# Fitting a nanobody to a helical face of an LprI-like domain

How does a binder grip a helical surface where acidic and basic side chains crowd around a little exposed hydrophobic area? Covering nonpolar groups is generally favorable, but taking water away from a charge is costly unless a partner replaces it. That is the problem posed by this target, a lysozyme inhibitor LprI-like N-terminal domain-containing protein from Enterobacterales.

Target sequence: MRRILAVILLYSSFSHSADICHNITTSDQVASCSESKKDLADEYLNKQYSALLSKVNSAYMNDEFLKQEFVKNIKVAQRDWIKFRDSNCQLYSFQIDNKSPAYQTTFNECVAKMSEARGKELAELSGNI

Starting nanobody: QVQLVESGGGSVQAGGSLRLSCAASGTIFFIDVMGWFRQAPGKEREGVAALNTKDGSTYYADSVKGRFTVSLDNAKNTVYLQMNSLKPEDTALYYCAAAFFADPDDFDESEVDYWGQGTQVTVSA

Residues are numbered sequentially along each chain, without an antibody numbering scheme. All structures and outcomes here are computed predictions, and none is measured in a laboratory. Each trial modifies the best design so far and is compared with it.

## 1. Asp113 to Phe

The binder's Asp113, in CDR3, forms salt bridges with target Arg79 and Lys83 and rests against the lysine. What happens if Phe takes its place?

The substitution is predicted to weaken binding and is dropped. No reliable pose emerges, but a likely cost is the loss of a negative charge beside these basic residues.

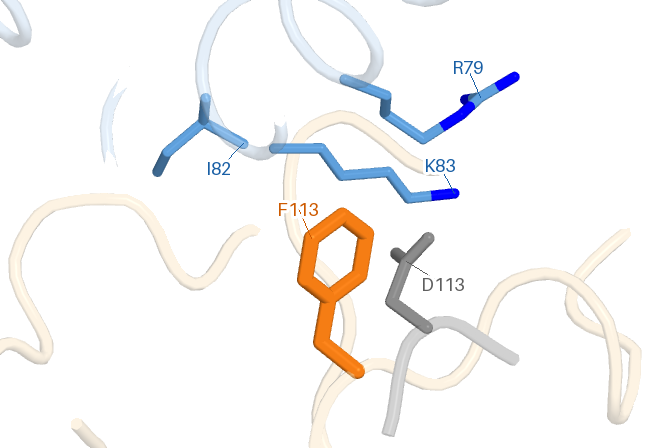
Asp113 to Phe near target Arg79, Ile82 and Lys83, with the old side chain gray, the new one orange and target residues blue. Here and below, any dashes link polar atoms that lie close in one sampled model; only those that persist from model to model count as bonds in the text.

## 2. Asp113 to His

Histidine is polar and can form hydrogen bonds. Can it stand in for the binder's Asp113 opposite target Arg79 and Lys83?

This too is expected to hurt, so Asp stays. The binder's placement is again uncertain. Both replacements are bulkier than Asp and lack its negative charge, and either difference could explain the losses.

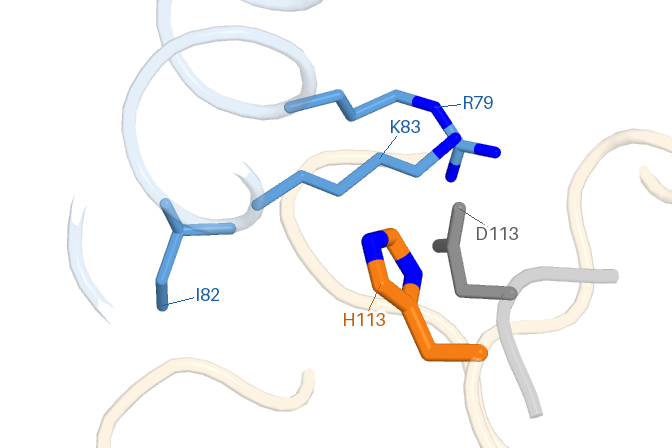
Asp113 to His, with target Arg79, Ile82 and Lys83.

## 3. Thr27 to Met

In the binder's CDR1, Thr27 hydrogen-bonds to target Asp86 and lies against both Asp86 and Phe107. How does a longer, nonpolar Met fare here?

The predicted loss is large, and Thr is retained. With no dependable structure, the cause can only be inferred: Met removes the hydroxyl and may need more room than this position offers.

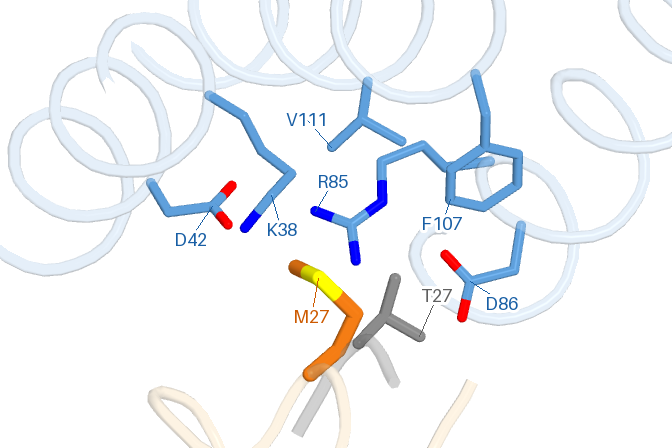
Thr27 to Met among target Lys38, Asp42, Arg85, Asp86, Phe107 and Val111.

## 4. Phe29 to Glu

The binder's Phe29, also in CDR1, covers target Asp42, Glu43 and Asn46. What does Glu do against this polar patch?

It is predicted to weaken binding greatly and is discarded. The complex cannot be modelled with confidence. Glu probably trades useful nonpolar packing for repulsion from the target's carboxylates.

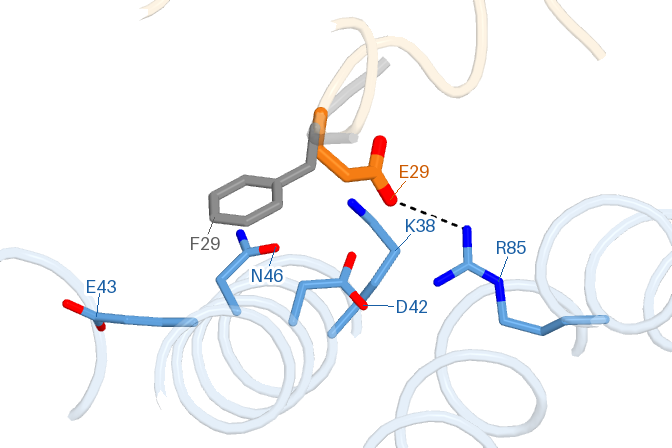
Phe29 to Glu beside target Lys38, Asp42, Glu43, Asn46 and Arg85.

## 5. Tyr114 to Phe

Tyr114, in the binder's CDR3, makes no consistent contact with the target. Does removing its hydroxyl matter?

The substitution is expected to help, and Phe114 is carried forward. It makes no consistent contact either, and the binder's Asp113 loses its salt bridge to target Arg79. The contacts do not explain this gain.

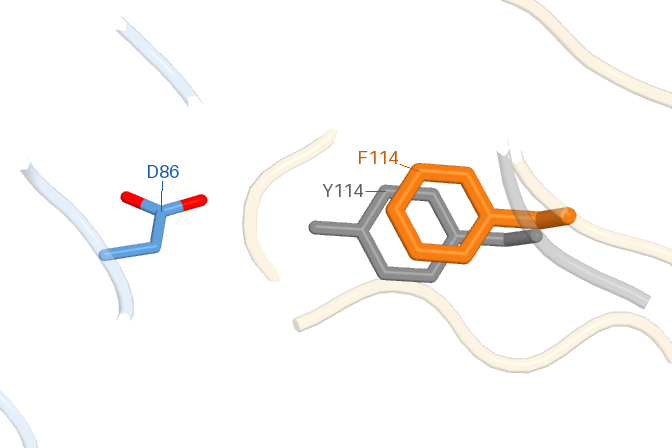
Tyr114 to Phe, with target Asp86.

## 6. Phe100 to Tyr and Glu111 to Lys

In the binder's CDR3, Phe100 leans on target Ile82, while Glu111 forms a salt bridge with target Arg79. What follows from adding a hydroxyl to the first and reversing the charge of the second?

Together they are predicted to strengthen binding, and both join the best design so far. Tyr100 still meets target Ile82, and it hydrogen-bonds to target Asp86 and, through the backbone, to Arg79. Lys111 has a backbone hydrogen bond to Arg79 in place of the salt bridge, and the binder's Asp113 pairs with that arginine again. These polar contacts may account for the gain, but neither substitution can be credited alone.

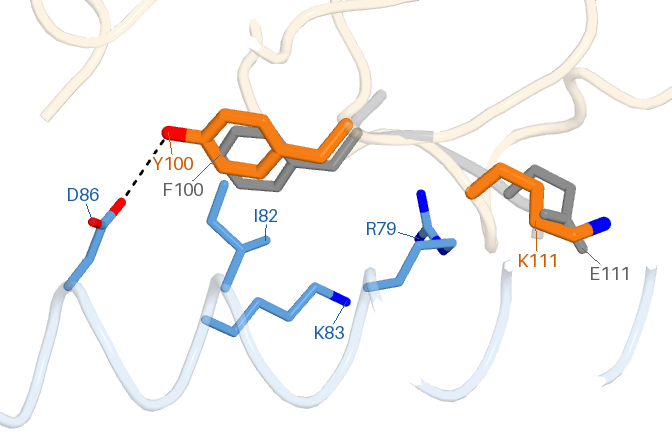
Phe100 to Tyr and Glu111 to Lys, with target Arg79, Ile82, Lys83 and Asp86.

## 7. Ser110 to Gly

The binder's Ser110, in CDR3, only grazes target Arg79. What is the effect of removing its side chain?

Predicted binding is about the same, and Ser stays. Gly makes an equally faint contact, which suggests that this side chain contributes little.

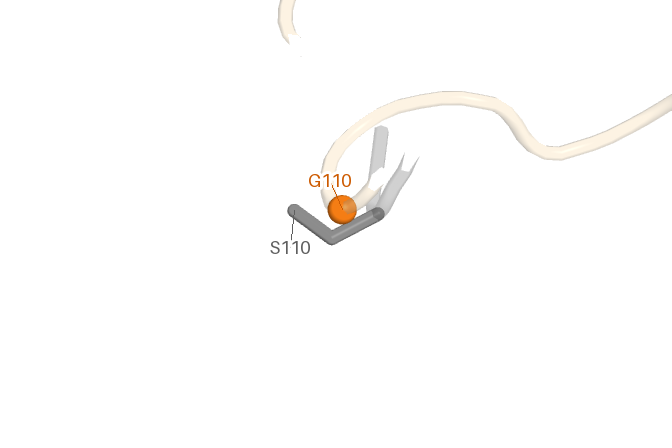
Ser110 to Gly, with no target residue near enough to be drawn.

## 8. Tyr100 to Arg

The binder's Tyr100 sits against target Ile82, with a hydrogen bond to Asp86 and a backbone one to Arg79. How does Arg do among these mixed charges?

The result is a predicted loss, so Tyr is kept. The pose shifts: Arg100 still touches target Ile82 and forms a salt bridge with Asp42, but comes close to the positive Arg85. The binder's Phe30, in CDR1, loses its packing against target Asp42, Leu45 and Asn46. Repulsion and lost packing probably outweigh the new ion pair.

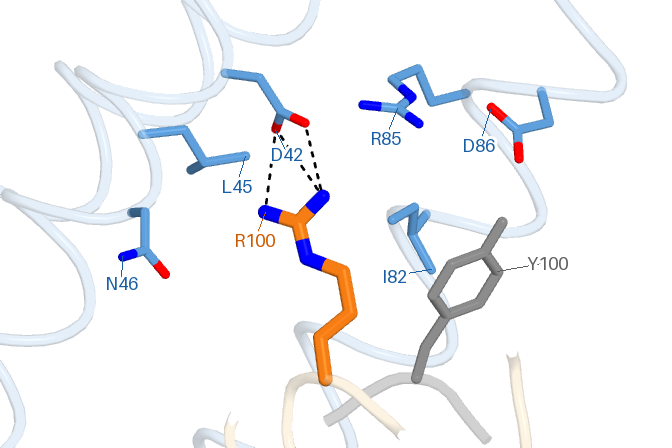
Tyr100 to Arg among target Asp42, Leu45, Asn46, Ile82, Arg85 and Asp86.

## 9. Phe101 to Leu

Phe101, in the binder's CDR3, nestles among target Tyr49, Gln78, Arg79 and Ile82. How does a smaller hydrophobic side chain compare?

Leu is expected to hurt and is not adopted. It reaches the same neighbors, and contacts even appear elsewhere: binder Gln1 makes a backbone hydrogen bond to target Asp86, and binder Tyr100 and Asp113 settle against target Lys83. The broad aromatic ring may simply fill this space better.

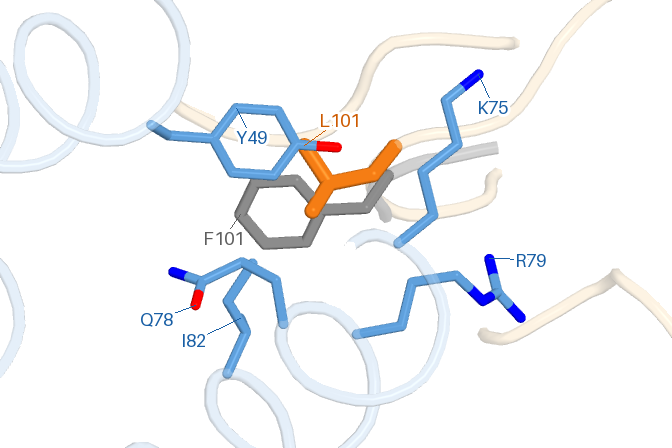
Phe101 to Leu, with target Tyr49, Lys75, Gln78, Arg79 and Ile82.

## 10. Thr27 to Ile

In the best design so far, Thr27 only brushes target Asp86 and Phe107. What happens with Ile, which is similarly branched but larger and nonpolar?

It is predicted to weaken binding, and Thr remains. Ile27 lightly touches target Lys38, Asp39 and Asp42 instead. Binder Asp32 gains a hydrogen bond to target Tyr49 and a salt bridge to target Lys75, which binder Phe101 now also touches. However, binder Tyr100 loses its hydrogen bond to target Asp86, and binder Asp113 its salt bridge to target Lys83. As with Met, a larger nonpolar residue seems to unsettle the interface.

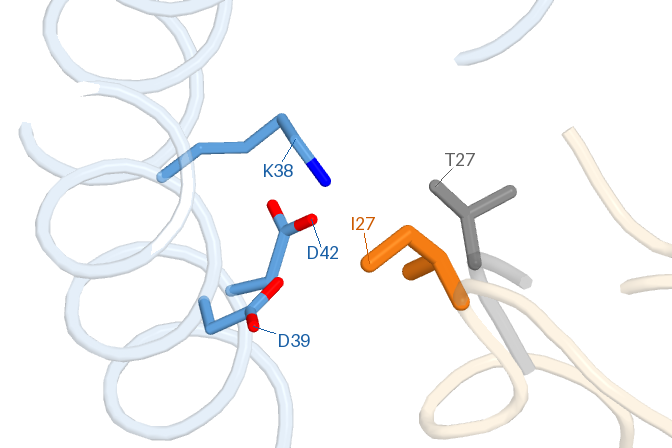
Thr27 to Ile near target Lys38, Asp39 and Asp42, with the old binder laid onto the new pose.

## 11. Phe101 to Asp

The binder's Phe101 contacts target Arg79 as well as Tyr49, Gln78 and Ile82. What does a carboxylate do in that setting?

Asp brings a large predicted loss, so Phe stays. No trustworthy pose is found. Taken with the Leu result, this suggests that the site needs a large nonpolar surface, which possible pairing with the arginine cannot replace.

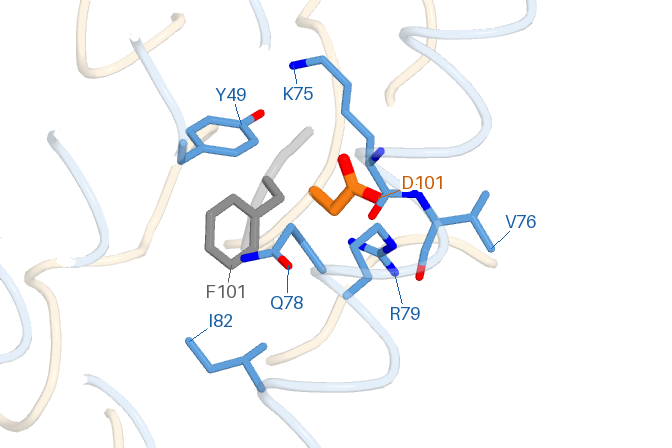
Phe101 to Asp, laid onto the earlier design's pose, with target Tyr49, Lys75, Val76, Gln78, Arg79 and Ile82.

## 12. Asp103 to Glu

Asp103, in the binder's CDR3, forms a salt bridge with target Lys75. What if the same charge sits on a longer side chain?

The substitution is expected to hurt and is set aside. Glu keeps the bridge and also lies against the lysine, so the contacts offer no clear explanation. Ordering a more flexible side chain is one possible cost.

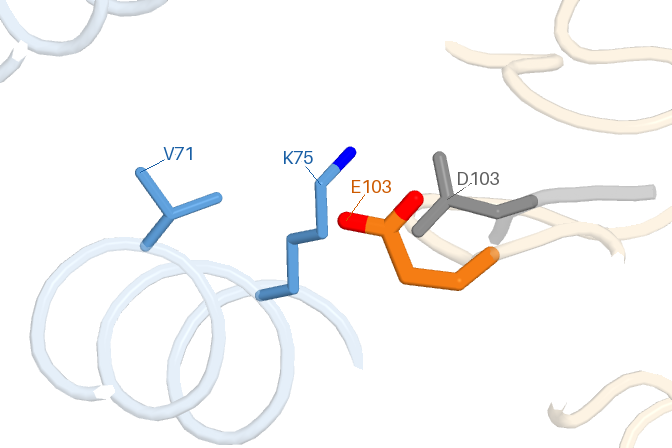
Asp103 to Glu, with target Val71 and Lys75.

## 13. Phe29 to Ile

The binder's Phe29 still lies across target Asp42, Glu43 and Asn46. How does a branched aliphatic side chain compare with the ring?

Ile gives a predicted gain and is carried forward. It covers the same residues, although binder Tyr100 loses its hydrogen bond to target Asp86. A compact nonpolar group may fit this surface better than Phe while avoiding the repulsion suspected for Glu.

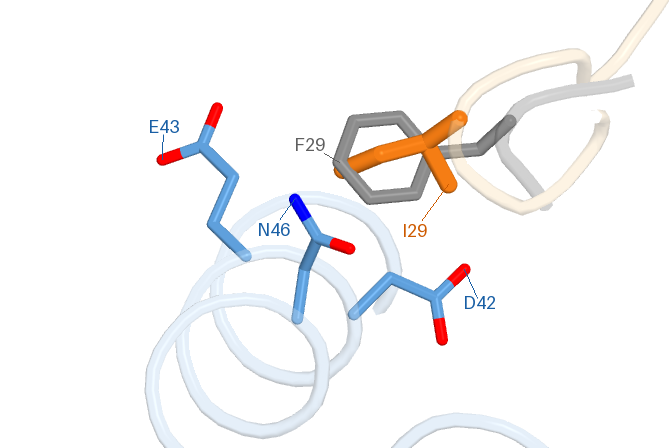
Phe29 to Ile against target Asp42, Glu43 and Asn46.

## 14. Ala102 to Glu

Ala102, in the binder's CDR3, makes only glancing contact with target Lys75 and Arg79. What comes of placing an acid here?

Predicted binding is essentially unchanged, and Ala is kept. Glu102 rests against target Arg79 and forms a salt bridge with it, while binder Lys111 loses its packing on that arginine. One interaction may merely replace another.

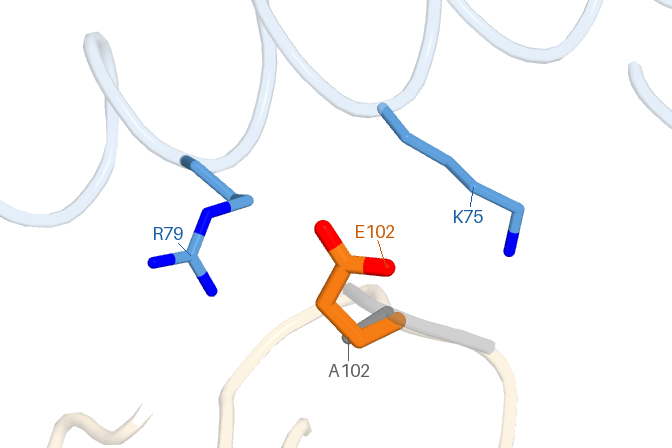
Ala102 to Glu, with target Lys75 and Arg79.

## 15. Thr27 to Ser

The binder's Thr27 now skims target Lys38 and Asp42. What happens when it loses its methyl group but keeps its hydroxyl?

The predicted effect is neutral, so Thr stays. Ser just reaches target Lys38. Set beside Met and Ile, this suggests that the position suits a small polar residue, even when it makes little contact.

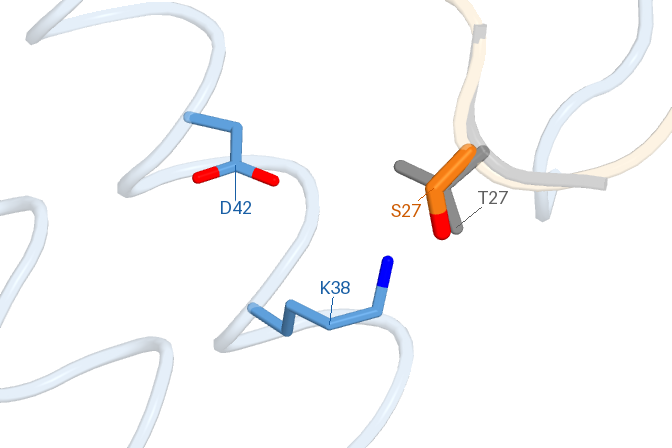
Thr27 to Ser, with target Lys38 and Asp42.

## What this target wants from a binder

The best design overall comes from trial 13 and combines Phe29 to Ile, Phe100 to Tyr, Glu111 to Lys and Tyr114 to Phe. It shows a large predicted gain over the start, and its interface is modelled with confidence.

Final nanobody: QVQLVESGGGSVQAGGSLRLSCAASGTIIFIDVMGWFRQAPGKEREGVAALNTKDGSTYYADSVKGRFTVSLDNAKNTVYLQMNSLKPEDTALYYCAAAYFADPDDFDESKVDFWGQGTQVTVSA

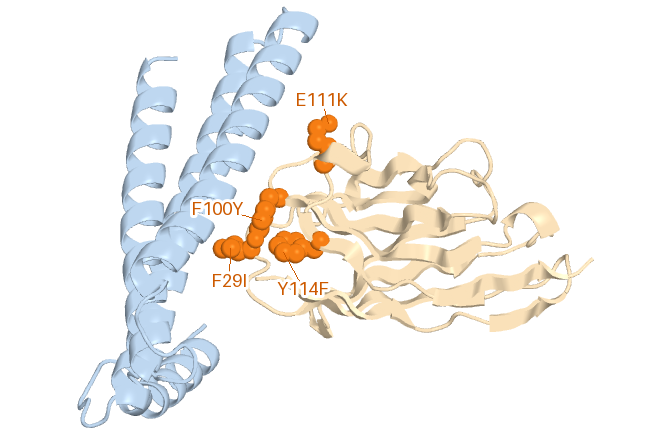
The final complex, with the target pale blue, the binder pale orange and side chains that differ from the start as orange spheres.

The predictions favor a hydrophobic center. In the binder's CDR1, Ile29 covers target Asp42, Glu43 and Asn46, while Phe30, never itself varied, lies on target Asp42, Leu45, Asn46 and Ile82. In CDR3, aromatic rings are preferred at position 100, against target Ile82, and at 101, among target Tyr49, Gln78, Arg79 and Ile82.

Around that center, they favor short acidic side chains on the binder: Asp103 facing target Lys75, and Asp113 facing target Arg79 and Lys83. Binder Tyr100 and Lys111, supported only as a pair, add backbone hydrogen bonds to Arg79. Phe is preferred to Tyr at binder position 114 for reasons the contacts do not reveal.

The binder changes they disfavor are larger nonpolar residues at 27, an acid at 29, Arg at 100, loss of the ring at 101, a longer acid at 103 and ring-bearing replacements for Asp113. An added salt bridge is no assurance of a predicted gain, especially when it comes at the expense of existing packing.